Designing a nanobody against a Methylobacter DUF6916 protein

The target is a DUF6916 domain-containing protein from Methylobacter.

Target sequence: MNLSLEQASPLVGTNFTIHTQAGLIDLQLIDVAELPRRNIPEQFRTPLSLVFTGPPDILLLQDIYLVEHAELGQHQWLMGPILSINPGVNDNKLYYEIMFA

Starting nanobody, numbered sequentially along the chain: QVQLQESGGGLVQAGGSLRLSCAASGNDFRPWYMGWYRQAPGKERELVAGIITNGQTNYADSVKGRFTISRDNAKNTVYLQMNSLKPEDTAVYYCAVKATPPGVVPKLYDYWGQGTQVTVSS

Backbone model:
Amino acid sequence: MNLSLEQASPLVGTNFTIHTQAGLIDLQLIDVAELPRRNIPEQFRTPLSLVFTGPPDILLLQDIYLVEHAELGQHQWLMGPILSINPGVNDNKLYYEIMFA
Amino acid sequence: QVQLQESGGGLVQAGGSLRLSCAASGNDFRPWYMGWYRQAPGKERELVAGIITNGQTNYADSVKGRFTISRDNAKNTVYLQMNSLKPEDTAVYYCAVKATPPGVVPKLYDYWGQGTQVTVSS
Repeated sequence: MNLSLEQASPLVGTNFTIHTQAGLIDLQLIDVAELPRRNIPEQFRTPLSLVFTGPPDILLLQDIYLVEHAELGQHQWLMGPILSINPGVNDNKLYYEIMFA
Repeated sequence: QVQLQESGGGLVQAGGSLRLSCAASGNDFRPWYMGWYRQAPGKERELVAGIITNGQTNYADSVKGRFTISRDNAKNTVYLQMNSLKPEDTAVYYCAVKATPPGVVPKLYDYWGQGTQVTVSS
């Protein structure tokens, strides 16, 4: 699925379910943004970033996951952990990104 | 059983440089996050810098532009290059590691070093 900004933006605040060997893990979508095109040829889309938060003691390493959402169905997407851009804020969460390019 | 060994601390004049190292060793663990925290007398421990396996870094505002974090994934070692040191940087610096054991579901564990003293004199 080639998800658009318009399709993803209404889903901020909702949960996405990640299927893992250890069971189902819910992540909350907290941000949707198009990223700068920096030297991207015109025939390629503007990159879209979805940022999620999850439990602080469960680490999902970068991999392709079966991701489920009530409005989008099931999809296999590449997702990896990232650092929070606000390192002085201790919100006791881990952060993840899915990027569509 | 995980062991963290910090090194590179000491006494330095203001404007000087130090390089801290922390080597993580142990059976059956995979460091994801490696970083440095510091604690001055009478203050709370605060983040200095962190780095994850993909090379992404973060820094406290007070050290941006002066300190550089890096890691060697093959050696499970994190480094902190500390330039343009100020008396305010005086603290005990602690290595911090977040890691998962191999073959275990995705549970994340925290590990801390014993600390190394950095003293910056004016």

All structures and binding outcomes here come from computation, and none has been measured.

The first design makes the swap Ile52Trp in the nanobody's CDR2, where isoleucine rests against the target's Ile82 and Leu83. Predicted affinity decreases sharply, and the model can no longer place the nanobody with confidence. Tryptophan is hydrophobic too, but its broad double ring probably needs more room than this spot offers. The starting sequence remains the working design.

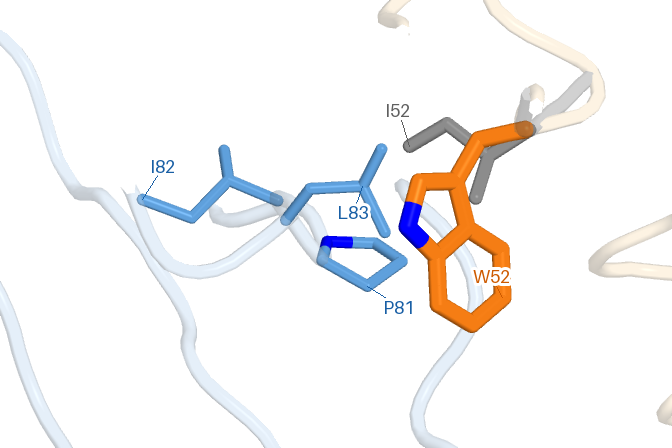
Ile52Trp laid onto the earlier design's pose near the target's Pro81, Ile82 and Leu83, with the old side chain gray, the new one orange and target residues blue. Throughout, dashed lines are the polar contacts of just the one model drawn; the text follows the consensus of the predictions, so the two can differ.

In CDR1, Trp32Tyr replaces a ring that lies against the target's Leu59, Pro81 and Leu94. The variant is predicted to bind far worse, with no reliable docked arrangement, and is dropped. Tyrosine is smaller and ends in a polar hydroxyl, so it likely covers this nonpolar patch less well.

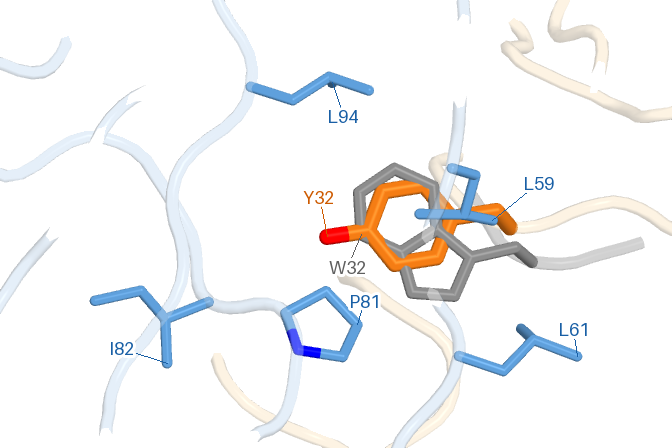
Trp32Tyr with the target's Leu59, Leu61, Pro81, Ile82 and Leu94.

Next comes Trp32Phe/Asn58Tyr/Val105Tyr/Pro106His. Besides Trp32, this changes Asn58, which meets the target's Leu83 and Pro87, and Val105, which grazes its Ala22. Pro106, in CDR3, sits against the target's Ile58 and Leu59 and forms a backbone hydrogen bond with the latter. The modelled interface deteriorates severely, leaving the binding geometry uncertain. Losing the tryptophan again is a plausible cause, but any of the swaps could contribute, and none is kept.

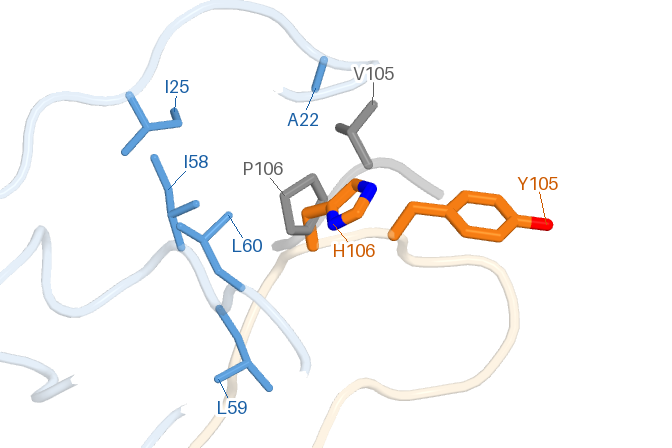
Pro106His and Val105Tyr with the target's Ala22, Ile25, Ile58, Leu59 and Leu60.

Asn58Glu puts a negative charge in place of the CDR2 amide that touches the target's Leu83 and Pro87. The swap is predicted to improve binding, and it joins the working design. Glu58 stays against Leu83 but leaves Pro87, while the nanobody's Thr100 loses its hold on the target's Leu59. No new salt bridge or hydrogen bond appears, so the contacts do not explain the gain.

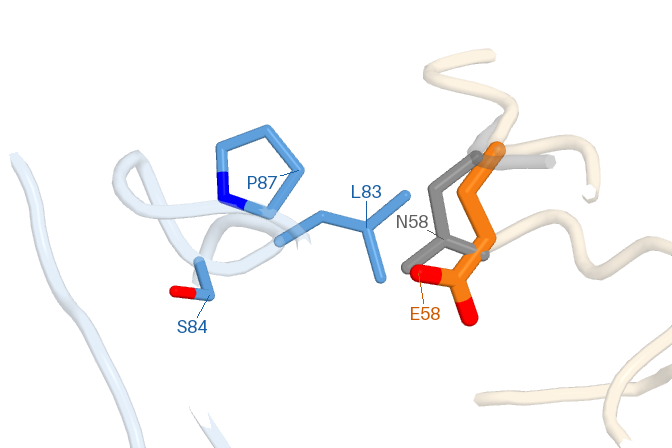
Asn58Glu with the target's Leu83, Ser84 and Pro87.

Ile52Leu/Glu58Tyr/Pro106Asn/Leu108Tyr alters both CDR2 residues beside the target's Leu83, along with the proline bonded to its Leu59. It also replaces Leu108, which lies against the target's Asp57, Leu59 and Leu94 and makes a backbone hydrogen bond to Asp57. The set is predicted to be strongly deleterious and is discarded. The model finds no convincing way to dock it, perhaps because CDR2 and CDR3 are disturbed at once.

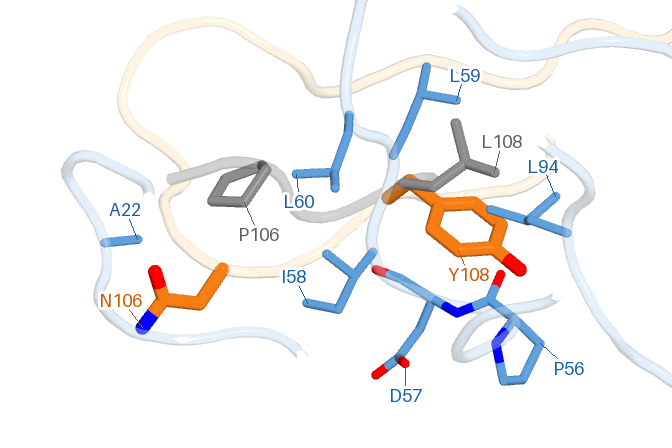
Pro106Asn and Leu108Tyr laid onto the earlier design's pose, near the target's Asp57, Ile58, Leu59 and Leu94.

Thr53Ile changes a CDR2 residue that has no lasting contact with the target. Predicted affinity decreases, so threonine stays. Ile53 makes no lasting contact either, and the nanobody's Thr100 actually regains the target's Leu59. The cause may lie within the nanobody, where the threonine hydroxyl could help shape the loop, but the contacts cannot tell us.

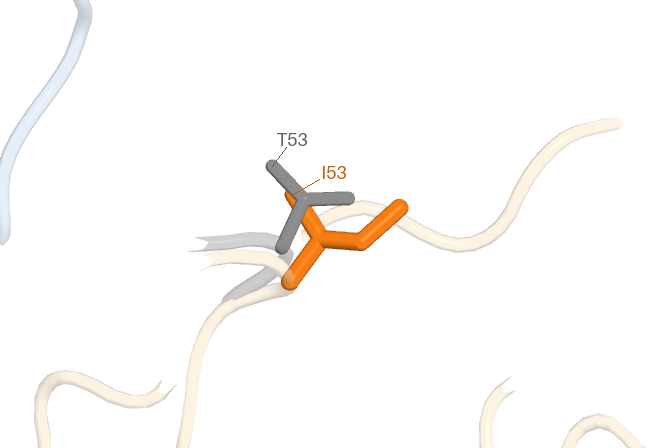
Thr53Ile, with no target residue close enough to be drawn.

The following design is Ile52Val/Gly103Asn/Val104Phe/Leu108Phe. Ile52 and Leu108 make the hydrophobic contacts already described, whereas Val104 only brushes the target's Ala22 and Gly103 has no regular partner. This combination is predicted to impair binding greatly, and it is set aside without a trustworthy model of the complex. A shorter side chain at 52, added bulk in CDR3 or the loss of glycine's flexibility could each be responsible.

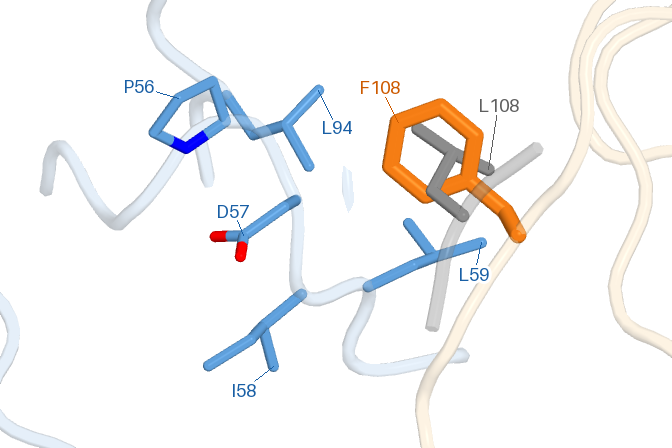
Leu108Phe with the target's Pro56, Asp57, Ile58, Leu59 and Leu94.

Tyr33Ile removes the CDR1 aromatic ring that leans on the target's Leu83. Here the modelled interface deteriorates badly, the nanobody's placement becomes doubtful, and the swap is rejected. A compact, branched isoleucine probably lacks the reach and flat face that tyrosine offers to that leucine.

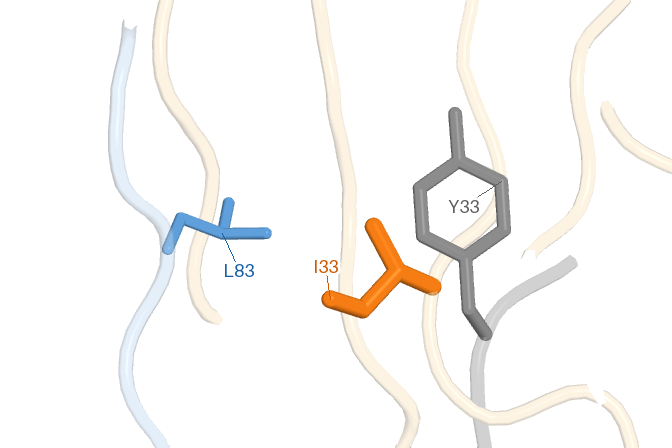
Tyr33Ile with the target's Leu83.

Arg30Lys exchanges one positive side chain for another in CDR1, where arginine just skims the target's Leu61. The change is predicted to be neutral, and the working design stays as it is. Lysine skims Leu61 in the same way, suggesting that arginine's guanidinium group does nothing special here. The nanobody's Thr100 and Val104 settle against the target's Leu59 and Ala22, respectively, without a clear benefit.

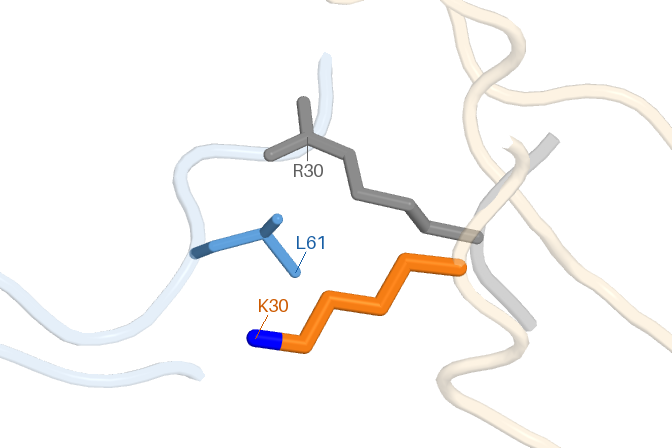
Arg30Lys with the target's Leu61.

In CDR3, Thr100Phe enlarges a residue that now makes only glancing contact with the target's Leu59 and Leu61. This design is predicted to bind worse and is not carried forward. Phenylalanine does press against both leucines, so extra hydrophobic contact is not sufficient. The ring may be too bulky to fit without straining the surrounding loop.

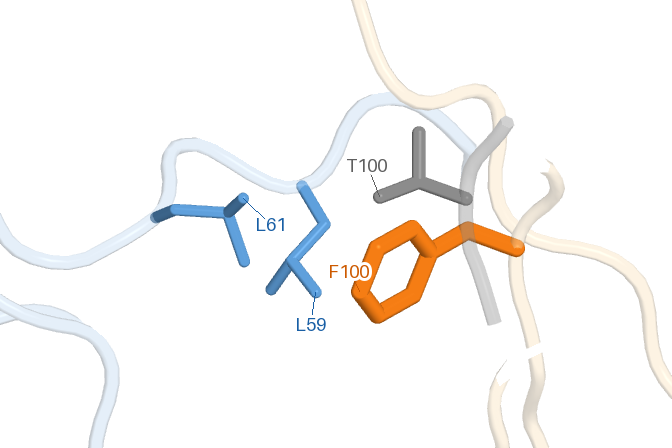
Thr100Phe with the target's Leu59 and Leu61.

Phe29Tyr/Arg30Lys/Pro31Phe/Thr57Tyr combines a run of CDR1 swaps with one in CDR2. Phe29 and Pro31 have no consistent target contact, while Arg30 and Thr57 lightly touch the target's Leu61 and Leu83, respectively. Predicted affinity increases, and this becomes the working design.

Lys30 now rests firmly on Leu61, and the nanobody's Val104 gains contact with the target's Ala22. Tyr29 and Phe31 still do not engage the target, and Tyr57 remains marginal. Replacing a proline might let CDR1 sit differently, but no single swap can be credited.

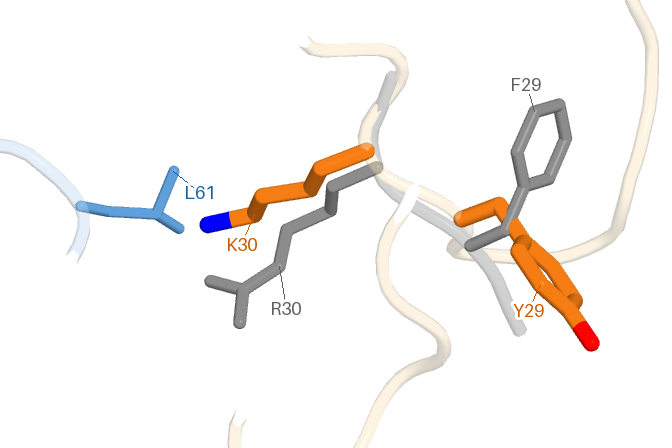
Arg30Lys and Phe29Tyr with the target's Leu61.

Pro106Ile replaces the CDR3 proline whose backbone is hydrogen bonded to the target's Leu59. The swap is predicted to be highly deleterious, so proline is retained. Isoleucine keeps that bond and reaches the target's Ala22, Ile58 and Leu60, but the nanobody's Val104 loses contact with the target's Gln21 and Ala22. Proline's ring restricts the backbone, and it may hold the loop in a shape that matters more than the added contacts.

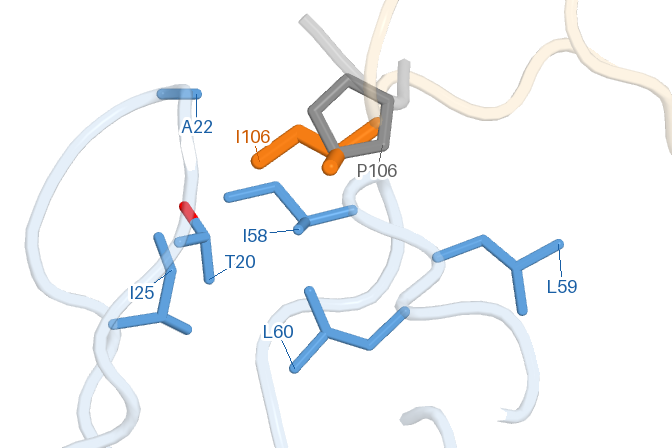
Pro106Ile with the target's Thr20, Ala22, Ile25, Ile58, Leu59 and Leu60.

Lys30Arg restores the original residue where lysine now lies against the target's Leu61. Predicted affinity is essentially unchanged, and the working design keeps lysine. Arginine leans on Leu61 too, although the nanobody's Val104 slips off the target's Ala22. Either long side chain seems to serve, which suggests that the earlier combined gain depends on something among Phe29Tyr, Pro31Phe and Thr57Tyr.

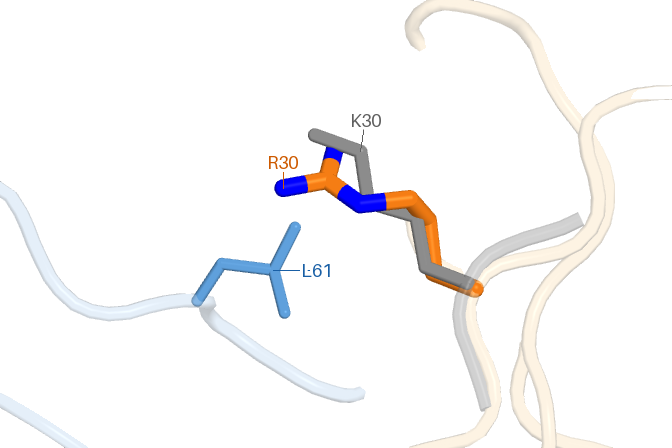
Lys30Arg with the target's Leu61.

Ile52Phe places an aromatic ring where isoleucine meets the target's Ile82 and Leu83. The nanobody is predicted to bind much worse, with no dependable orientation on the target, and the swap is dropped. Phenylalanine is smaller than tryptophan, but its flat, rigid ring may still be the wrong shape for this spot.

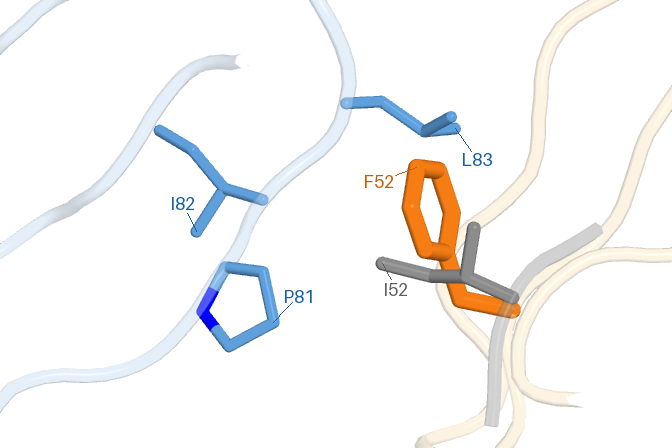
Ile52Phe laid onto the earlier design's pose near the target's Pro81, Ile82 and Leu83.

Ile52Met offers the same target residues, Ile82 and Leu83, a flexible, unbranched side chain close to isoleucine in size. It is predicted to impair binding severely, again leaving the docking unresolved, and Ile52 stays. Bulk alone therefore seems an incomplete explanation at this position. Isoleucine's particular shape, branched close to the backbone, is probably what fits.

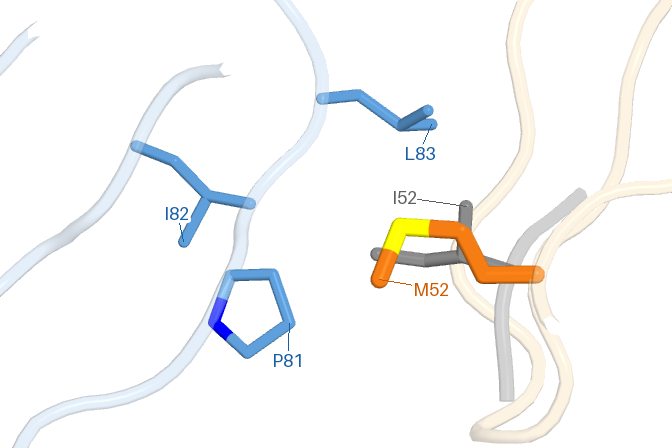
Ile52Met with the target's Pro81, Ile82 and Leu83.

Thr100Val trades a hydroxyl for a methyl group in CDR3, at a residue that currently has no stable contact with the target. The modelled interface improves, and the working design takes up the swap. Val100 now sits against the target's Leu59. Valine keeps threonine's size and branching while presenting a wholly nonpolar surface, so it likely suits the leucine without the crowding that phenylalanine may cause.

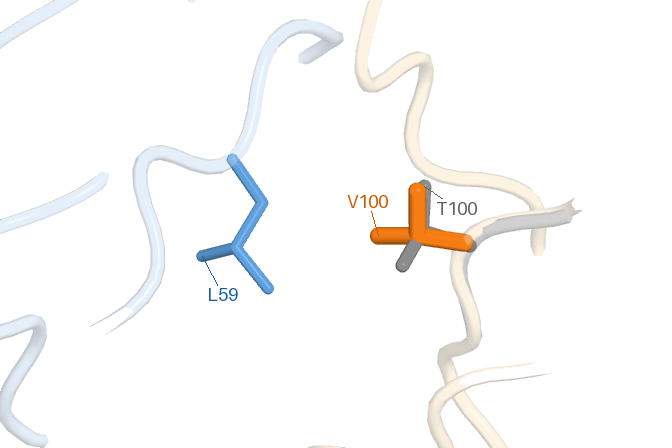
Thr100Val with the target's Leu59.

Tyr57Arg/Glu58His/Lys107His/Leu108Ile changes neighbouring pairs in CDR2 and CDR3. Tyr57 grazes the target's Leu83 and Glu58 rests on it. Lys107 brushes the target's Asp57 and Ile58, while Leu108 contacts its Asp57, Leu59 and Leu94. Predicted affinity decreases, and the swaps are left behind.

Arg57 remains marginal, and His58 touches both Leu83 and Pro87. His107 lies against Ile58 and forms a hydrogen bond to the backbone of Asp57. Ile108 keeps its own backbone bond and its contacts with Asp57 and Leu59, but no longer reaches Leu94. That loss, or giving up Glu58, could outweigh the new contacts, though this design cannot separate the effects.

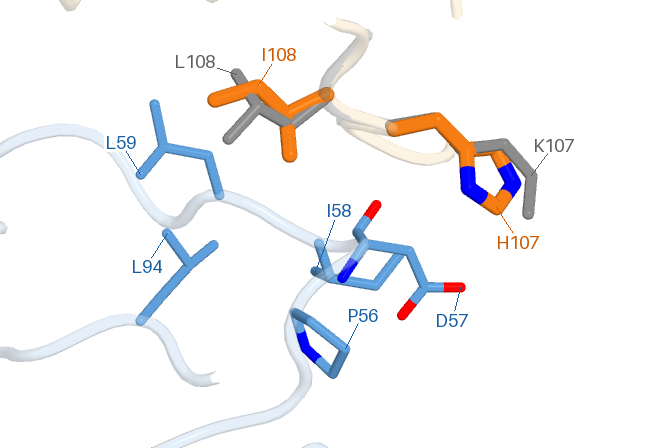
Leu108Ile and Lys107His with the target's Pro56, Asp57, Ile58, Leu59 and Leu94.

The best design overall carries Phe29Tyr/Arg30Lys/Pro31Phe/Thr57Tyr/Asn58Glu/Thr100Val. It is predicted to bind far better than the starting nanobody, and its interface is modelled with confidence.

Final sequence: QVQLQESGGGLVQAGGSLRLSCAASGNDYKFWYMGWYRQAPGKERELVAGIITNGQYEYADSVKGRFTISRDNAKNTVYLQMNSLKPEDTAVYYCAVKAVPPGVVPKLYDYWGQGTQVTVSS

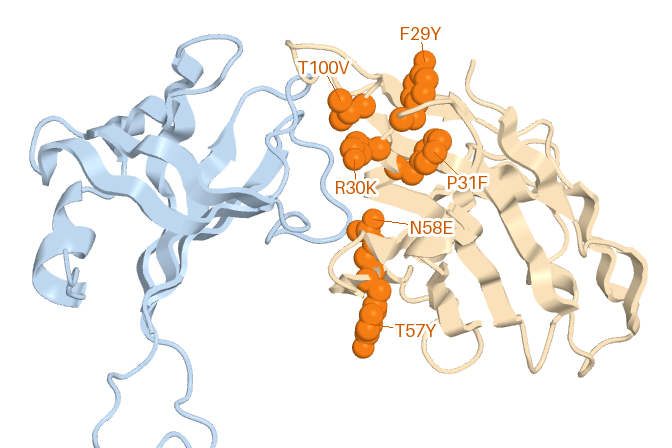
The whole final complex, with the target pale blue, the nanobody pale orange and side chains that differ from the start shown as orange spheres.

For this target, the predictions favor a closely fitted, largely hydrophobic interface. The nanobody's Trp32 spans the target's Leu59, Pro81 and Leu94, Tyr33 covers its Leu83, and Ile52 fits against its Ile82 and Leu83. These positions appear to need a large aromatic, an aromatic and isoleucine itself, respectively. The nanobody's Gln56, never varied, also lies against Ile82 and Leu83 and hydrogen bonds to the backbone of Leu83.

In CDR3, the predictions favor a small nonpolar valine at 100 and proline at 106. Pro106 and Leu108 make backbone hydrogen bonds to the target's Leu59 and Asp57, while Val104 and Val105 cover its Ala22. Leucine looks the safest choice at 108, although it was only changed alongside other residues. Elsewhere in the nanobody, glutamate is preferred to asparagine at 58, lysine and arginine both suit 30, and Tyr29, Phe31 and Tyr57 are supported only as a group.

The predictions argue against shrinking Trp32 or Tyr33, replacing Ile52 or Pro106, and putting isoleucine at 53 or phenylalanine at 100. Several designs add contacts yet are predicted to bind worse, so a side chain that fits the existing shape looks a better bet than one that simply touches more of the target.